The target was the antibiotic biosynthesis monooxygenase from Desulfovibrionaceae, with this sequence: METICVHVLFEARPGFGDRLAKVLLRLQDNSRKDSGCLQYDMHRLPDDPDQFMLYERWESQELLDAHLGAEHLAGVQKEMADVLVDKPLITIWNPLKGE

The starting nanobody, numbered sequentially along its chain, was: QVQLQESGGGLVQAGGSLRLSCAASGSFSSIPWMGWYRQAPGKEREFVAGITSGGSTKYADSVKGRFTISRDNAKNTVYLQMNSLKPEDTAVYYCAVIALLPVPGRPGPFTLDRYWGQGTQVTVSS

Computed backbone of the complex, before any changes:
């Protein structure tokens, strides 16, 4: 099984950055407890407090998929919809490794 | 976008069985997760069962050993086999799907959406 890396960008509605930050920290705490989570770290853009970045690492695609269906994620997604400009942008990556 | 078509609900005697189906169609890159929720009158919607595209399953404690979730990835269809039904299983059952959608004009990124079916009534009589 290969490590799966995920990069997510979030944009809060103007002035909603602090509200989004609270939701994202709860998501971070809960996601770090999900089976297979190797890393789940939220970041805030220094020059725009309404912009955030998430970096994730998972033991396998299977465990990432299980996380996407987790109950705590469903609740947080609903909360985020009220404070986000648009849906988060997700890119999925493999670690760059030699052969 | 994703459309869900549910079927298989109905009225059944306690101890009986039903099989629910939910087919996903539409425009998506992948469906990493499918599942079932239920909502009884006056109660909050609750998780019943979930399954990943790789086949890993999770169940609510109240249904373990009685319900079996499965999926057919070629048909993008999830099933819930409900055995040994009890009156407390009476609820509207909702299919739920997590889909990764491409961003138009931008190869690489996805958005993630949760989709819900219209619900199908399951009624278990004493």
């Amino acid at each position: 099984m290969e490590t799966i890396c995920v990069h997510v960008l979030f944009e809060a509605r103007p002035g909603f950055g602090d509200r989004l930050a609270k939701v994202l920290l709860r998501l971070q705490d809960n996601s770090r407890k999900d089976s297979g989570c190797l890393q789940y770290d939220m970041h805030r853009l220094p020059d725009d407090p309404d912009q955030f970045m998430l970096y994730e690492r998972w033991e396998s695609q299977e465990l990432l998929d299980a996380h996407l269906g987790a109950e705590h994620l469903a609740g947080v997604q609903k909360e985020m919809a009220d404070v986000l400009v648009d849906k988060p942008l997700i890119t999925i990556w493999n670690p760059l490794k030699g052969e | 976008q994703v459309q869900l078509q549910e079927s298989g609900g109905g009225l059944v005697q306690a101890g009986g069985s039903l099989r629910l189906s939910c087919a996903a169609s539409g425009s998506f890159s992948s469906i990493p997760w499918m599942g079932w929720y239920r909502q009884a009158p006056g109660k909050e919607r609750e998780f019943v069962a979930g399954i990943t595209s790789g086949g890993s399953t999770k169940y609510a404690d109240s249904v373990k050993g009685r319900f079996t979730i499965s999926r057919d990835n070629a048909k993008n269809t999830v099933y819930l086999q409900m055995n040994s039904l009890k009156p407390e299983d009476t609820a509207v059952y909702y299919c739920a799907v997590i889909a990764l959608l491409p961003v138009p004009g931008r190869p690489g990124p996805f958005t993630l959406d949760r989709y819900w079916g219209q619900g199908t009534q399951v009624t278990v009589s004493s």

All structures and binding outcomes described here were computed predictions, not measurements.

The first mutant was P32->M + G55->K. In the nanobody's CDR1, P32 rested against target helix residues D65 and L68, while G55 in CDR2 only grazed the target's E62. The pair was predicted to weaken binding greatly, so the starting nanobody remained the working design. M32 and K55 made the same contacts as their predecessors, which left the loss unexplained, although replacing proline or glycine can alter a loop's preferred shape.

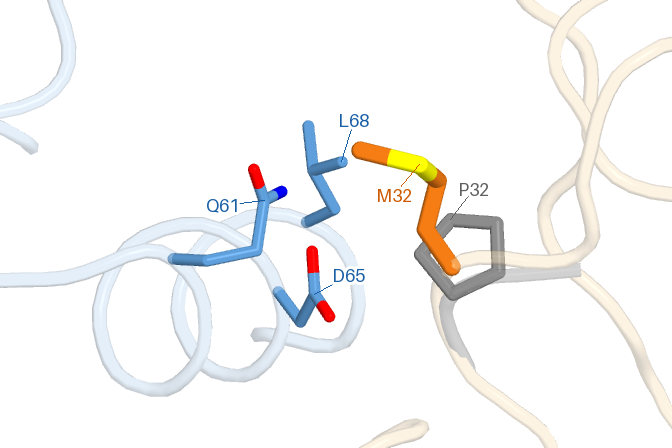
P32->M beside target residues Q61, D65 and L68, with the old side chain in gray, the new one in orange and the target's residues in blue. Dashes in these pictures mark polar contacts in a single prediction; the text counts only contacts that most of the models share.

T57->A replaced a CDR2 threonine that had no lasting contact with the target. Predicted binding was essentially unchanged, and the replacement was not kept. Alanine made no steady contact either, suggesting that this side chain mattered little to the interface.

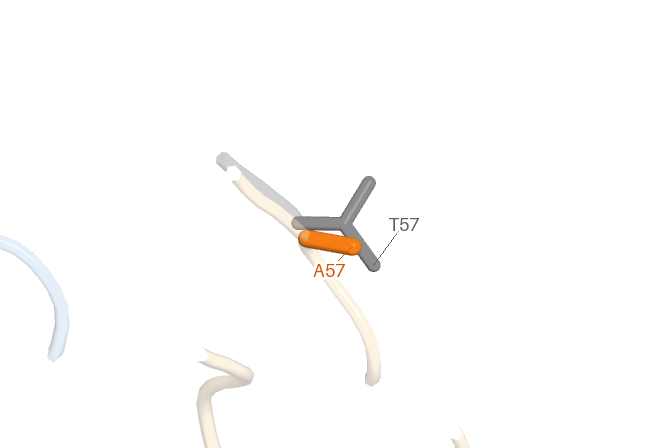
T57->A, with no target residue near enough to be drawn.

T52->N + S56->T changed two CDR2 residues that hydrogen bonded to the target's E62. T52 also lay against E62, D65 and A66. This mutant was expected to hurt badly and was discarded. N52 bonded to the backbone of E62 and touched D65, while T56 lost steady contact altogether. Even these modest chemical changes apparently disturbed a close fit around the glutamate.

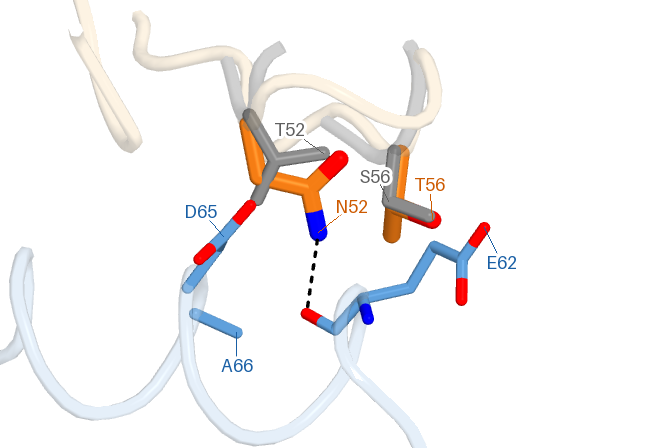
T52->N + S56->T with target residues E62, D65 and A66.

In W33->N + L112->F, the original CDR1 tryptophan covered the target's G69, and the CDR3 leucine touched its L68 and I90. The prediction was for weaker binding, and the pair was dropped. N33 stayed on G69 and hydrogen bonded to the target backbone at D65, while F112 reached additionally to target L73 and Q77. The nanobody's R114 gained a backbone bond to G69, but its framework Y37 lost hold of target E71. The new contacts evidently did not make up for the fit of the original residues.

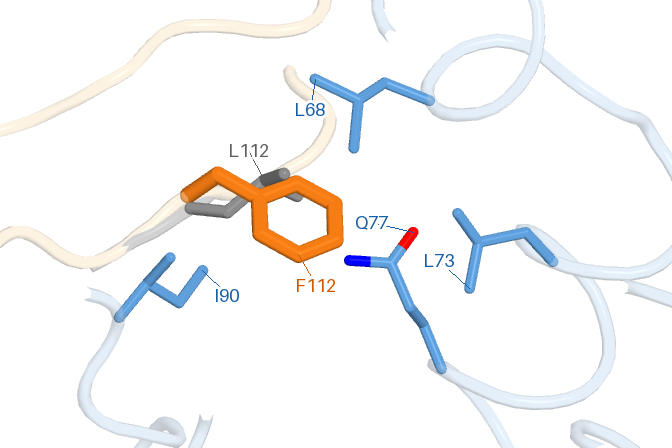
L112->F among target residues L68, L73, Q77 and I90.

Next came S56->E + T111->I. S56 bonded to the target's E62 through both backbone and side chain, and T111 in CDR3 leaned on its K87. Together they were expected neither to help nor to hurt, so the working design stood. E56 kept the backbone bond but put a negative charge near E62. I111 still touched K87, and the nanobody's R114 gained a hydrogen bond to target Q77. Gains and penalties may have cancelled.

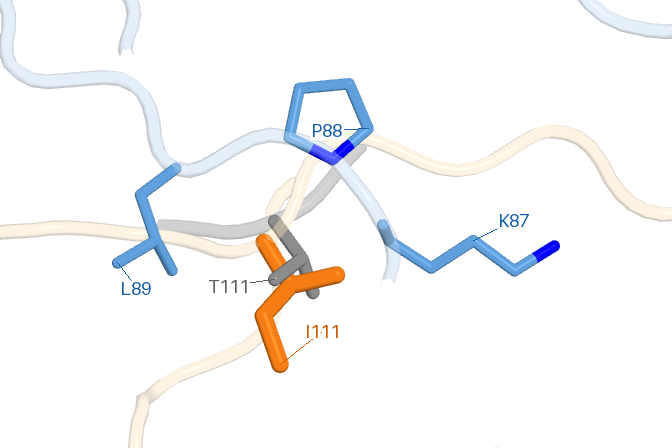
T111->I near target residues K87, P88 and L89.

V103->H + F110->G altered CDR3, where V103 brushed the target's L89 and F110 formed a backbone-to-backbone hydrogen bond with its strand residue I90. Binding was predicted to weaken sharply, and neither replacement was retained. H103 settled against L89, G110 kept the backbone bond, and the nanobody's R114 added bonds to target L68 and Q77. These contacts did not account for the decline. One possibility was that glycine made the loop too flexible where it paired with the strand.

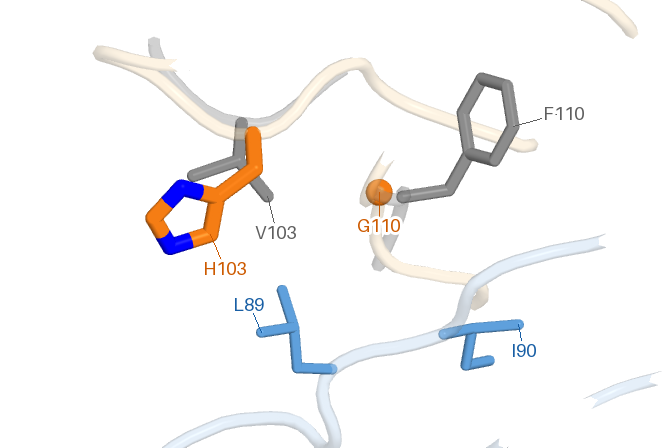
F110->G + V103->H alongside target residues L89 and I90.

I98->Y replaced a CDR3 isoleucine that sat against the target's L68. It was expected to hurt and was set aside. Tyrosine touched both L68 and G69, but the nanobody's L112 lost target I90 and its R114 lost target A74. The large ring probably crowded its neighbors.

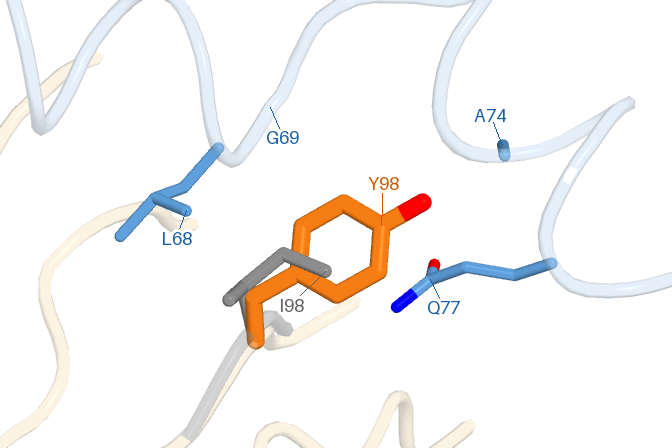
I98->Y with target residues L68, G69, A74 and Q77.

At the same position, I98->V shortened the side chain facing the target's L68 by one carbon. This replacement was predicted to strengthen binding and entered the working design. Valine still touched L68, although the nanobody's Y37 lost target E71 and its L112 lost target I90. The contacts offered no direct explanation, but the contrast with tyrosine suggested a tight space suited to a small hydrophobic residue.

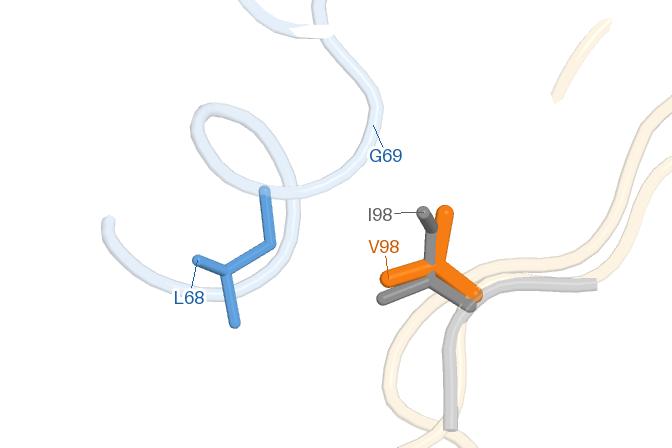
I98->V beside target residues L68 and G69.

P109->R changed a CDR3 proline that, in the working design, only skimmed the target's I90 and T91. The model indicated no real change in binding, and proline stayed. Arginine lay against T91, and the nanobody's Y37 again touched target E71. With no salt bridge formed, the added charge seemed to have little to offer here.

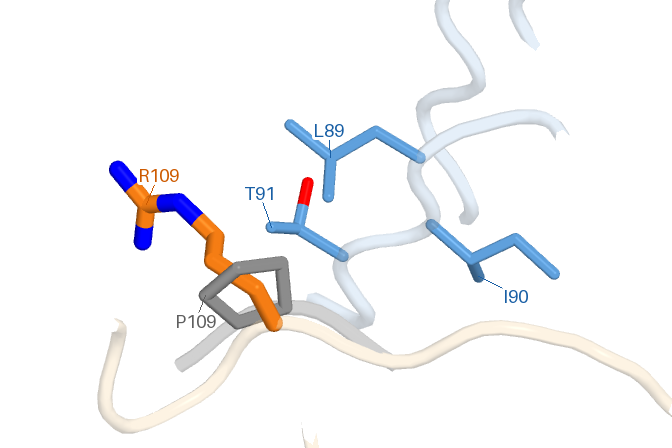
P109->R along target residues L89, I90 and T91.

L101->H + F110->L paired two CDR3 replacements. L101 had no steady target contact, whereas F110 bonded to the target backbone at I90 and now also touched I92. The combination was expected to help, and both joined V98 in the working design. H101 remained clear of the target, and L110 preserved the backbone bond while giving up I92. The contacts did not explain the gain, and neither replacement could be credited alone.

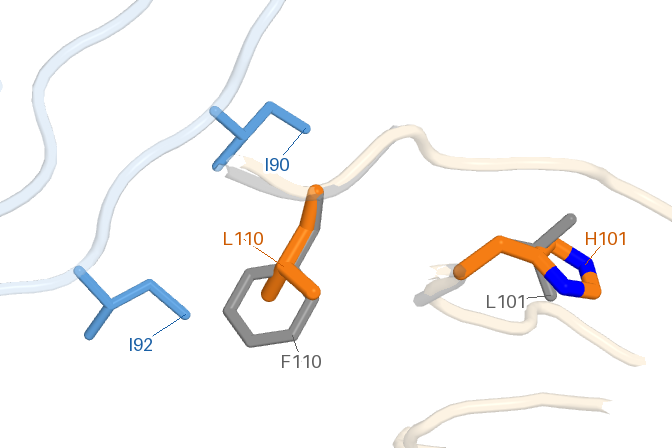
F110->L + L101->H with target residues I90 and I92.

R106->L removed the charge from a CDR3 residue that scarcely reached the target's L89. Predicted binding stayed about level, so arginine remained. Leucine made no lasting contact, and was presumably too far out to benefit from the hydrophobic L89.

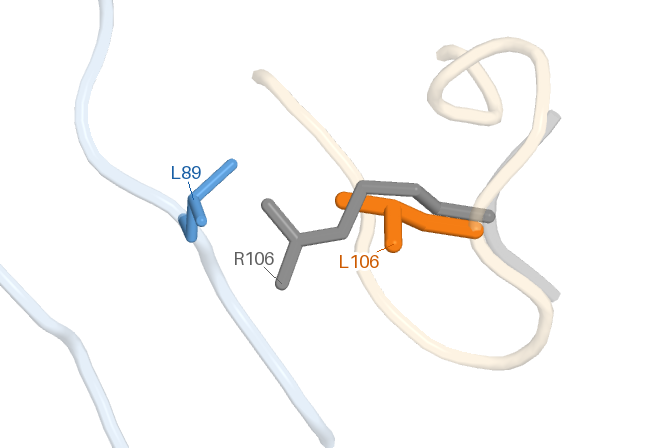
R106->L near target residue L89.

D113->K reversed the charge of a CDR3 aspartate that formed a salt bridge with the target's K87. The reversal was predicted to weaken binding and was rejected. K113 still touched K87, but the salt bridge was gone. Exchanging an attractive pair for two positive side chains was the likely cost.

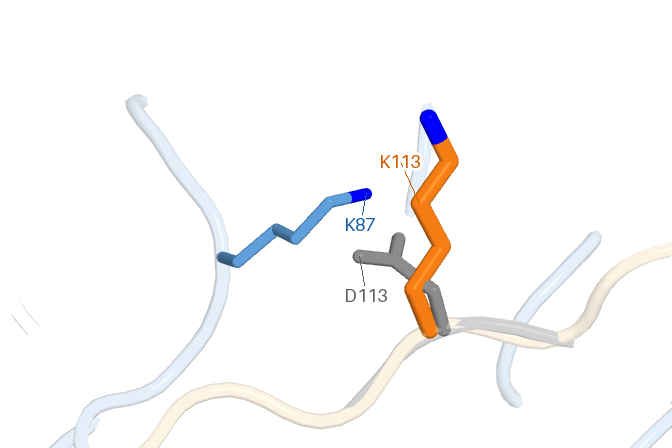
D113->K next to target residue K87.

P32->I + S53->N involved the proline resting on the target's D65 and L68 and a CDR2 serine hydrogen bonded to D65. Weaker binding was predicted, leaving the working design as it was. I32 kept the proline's contacts, but N53 lost the bond and merely grazed target E62. The nanobody's D113 also packed less closely with target K87. The missing bond may have mattered, as may the loss of proline's rigidity.

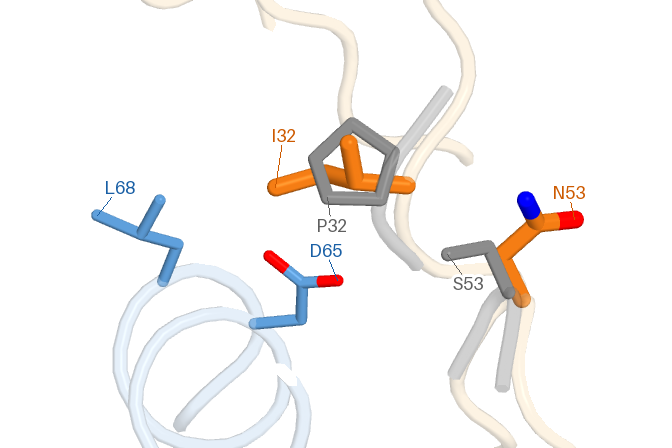
P32->I + S53->N with target residues D65 and L68.

T52->R put a long, positive side chain in place of the threonine then lying against the target's D65 and A66. It was expected to hurt severely and went no further. Arginine touched E62 as well, yet formed no salt bridge with either acidic residue, and framework F47 lost contact with target E71. As with asparagine earlier, a larger residue probably fitted poorly so close to the helix, however attractive the nearby charges looked.

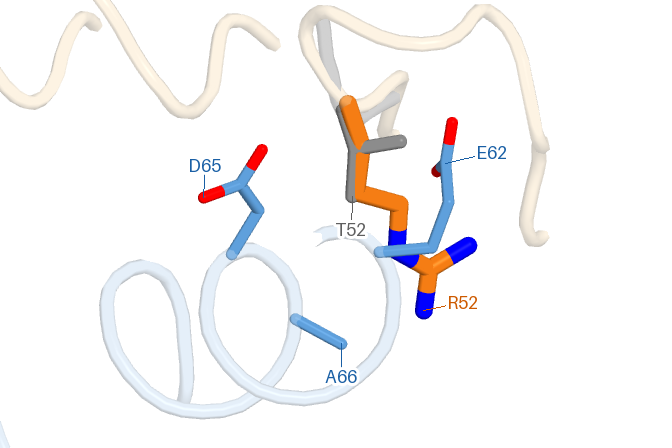
T52->R against target residues E62, D65 and A66.

L110->E + L112->R introduced charges at two CDR3 leucines, the first bonded to the target backbone at I90 and the second touching its L68. The mutant was predicted to weaken binding, so both leucines stayed. E110 retained the backbone bond and R112 touched L68 and I90, while the nanobody's S53 lost its bond to target D65. This largely hydrophobic patch probably could not repay the cost of drawing charged groups out of water.

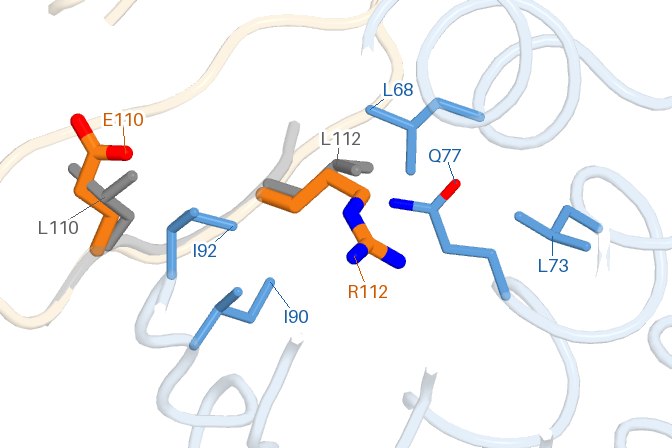
L112->R + L110->E among target residues L68, L73, Q77, I90 and I92.

W33->Q exchanged the tryptophan over the target's G69 for a smaller, polar residue. This was expected to hurt, and tryptophan was retained. Glutamine still reached G69, but the nanobody's F47 lost target E71. Glycine leaves a flat spot on a helix, which a broad ring likely covered better than glutamine or the earlier asparagine.

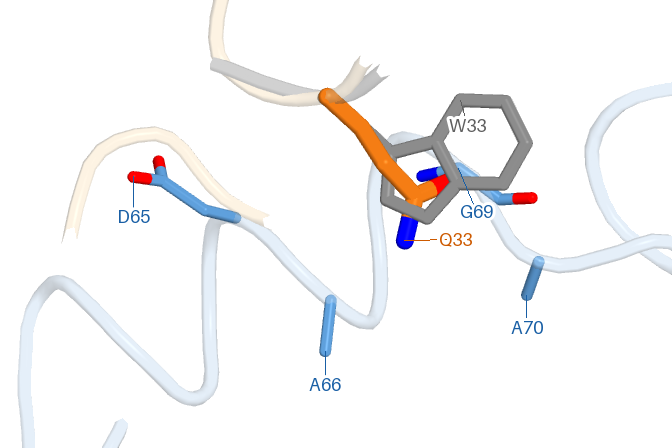
W33->Q near target residues D65, A66, G69 and A70.

L110->V + L112->F kept both positions hydrophobic, replacing the leucines that met the target's I90 backbone and L68 side chain. The pair was predicted to weaken binding and was not adopted. V110 kept the backbone bond and pressed against I90. F112 left L68 for target L73, Q77 and I90, with a backbone hydrogen bond to Q77. Both mutants containing F112 had fared worse, hinting that shape mattered more here than a wider reach.

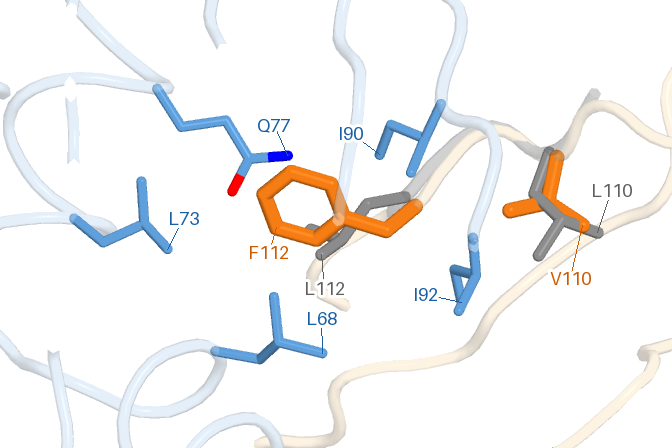
L112->F + L110->V with target residues L68, L73, Q77, I90 and I92.

G108->K + L112->V changed a CDR3 glycine at the fringe of the target's I90 and T91, along with the leucine on its L68. These replacements were expected to hurt and were left out. K108 remained peripheral, while V112 touched I90 instead of L68. Valine may have been too short to reach the helix, though losing the glycine could also have strained the loop.

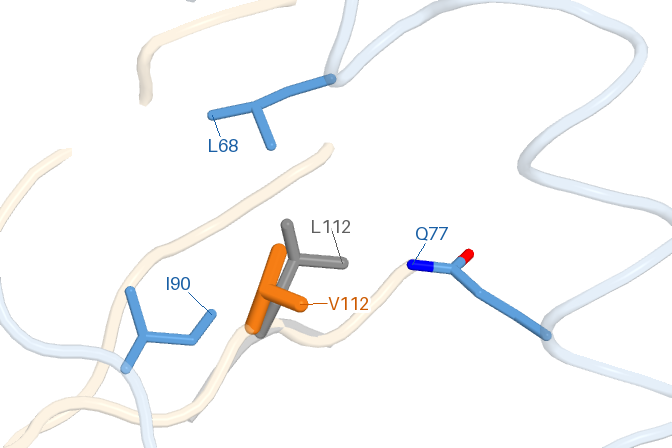
L112->V beside target residues L68, Q77 and I90.

L100->W + P109->V replaced a CDR3 leucine that only just reached the target's I90 and I92 and a proline that by then rested on its T91. The combination was predicted to strengthen binding and became the working design. W100 lay against target L68, I90 and I92, and V109 touched both L89 and T91. Tryptophan plausibly filled spare hydrophobic space between helix and strand while valine extended contact along the strand, but their separate contributions were unknown.

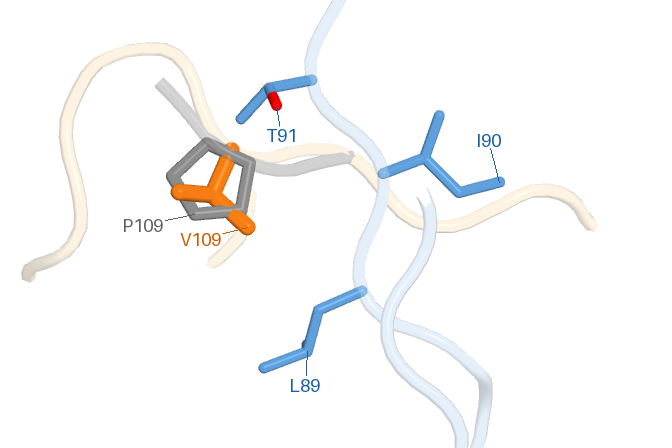
P109->V along target residues L89, I90 and T91.

The best design overall carried I98->V + L100->W + L101->H + P109->V + F110->L, all in CDR3. It was predicted to bind far more strongly than the starting nanobody, with a confidently modelled interface. Its sequence was: QVQLQESGGGLVQAGGSLRLSCAASGSFSSIPWMGWYRQAPGKEREFVAGITSGGSTKYADSVKGRFTISRDNAKNTVYLQMNSLKPEDTAVYYCAVVAWHPVPGRPGVLTLDRYWGQGTQVTVSS

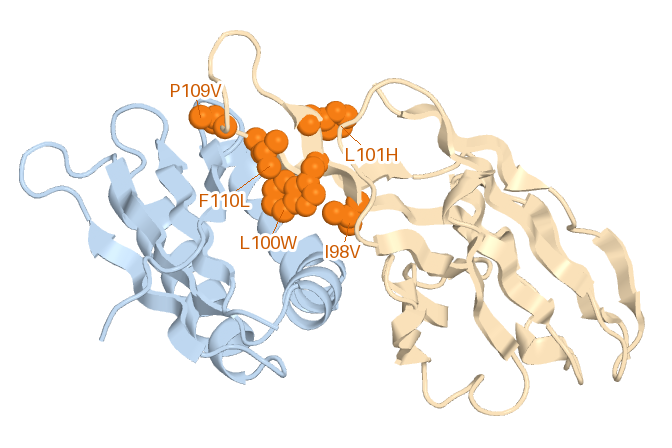
The final complex, with the target in pale blue, the nanobody in pale orange and the side chains that differ from the start as orange spheres.

For this target, the predictions favored well-fitted hydrophobic side chains across L68 and the strand from L89 to I92. On the nanobody, that meant a small valine at 98, leucine at 112 and, as a pair, tryptophan at 100 and valine at 109. Position 110 held a backbone bond to target I90 in every variant, with leucine in the best design. Along the target's helix, the preferred arrangement kept the nanobody's P32 on D65 and L68, its broad W33 over G69, its F47 against E71, and its small hydroxyl residues T52 and S56 at E62. The acidic D113 paired with target K87, while R114 hydrogen bonded to target Q77 and the L68 backbone.

The predictions argued against extra bulk at nanobody positions 52 and 98, smaller polar residues at 33 and a positive charge at 113. Mutants that replaced P32 or L112, or put glycine, glutamate or valine at 110, also fared worse, though always with a second replacement present. The changes tried at 57 and 106 made little difference. Added contacts alone were a poor guide, and the predictions appeared to favor filling open hydrophobic space while preserving the close fits already in place.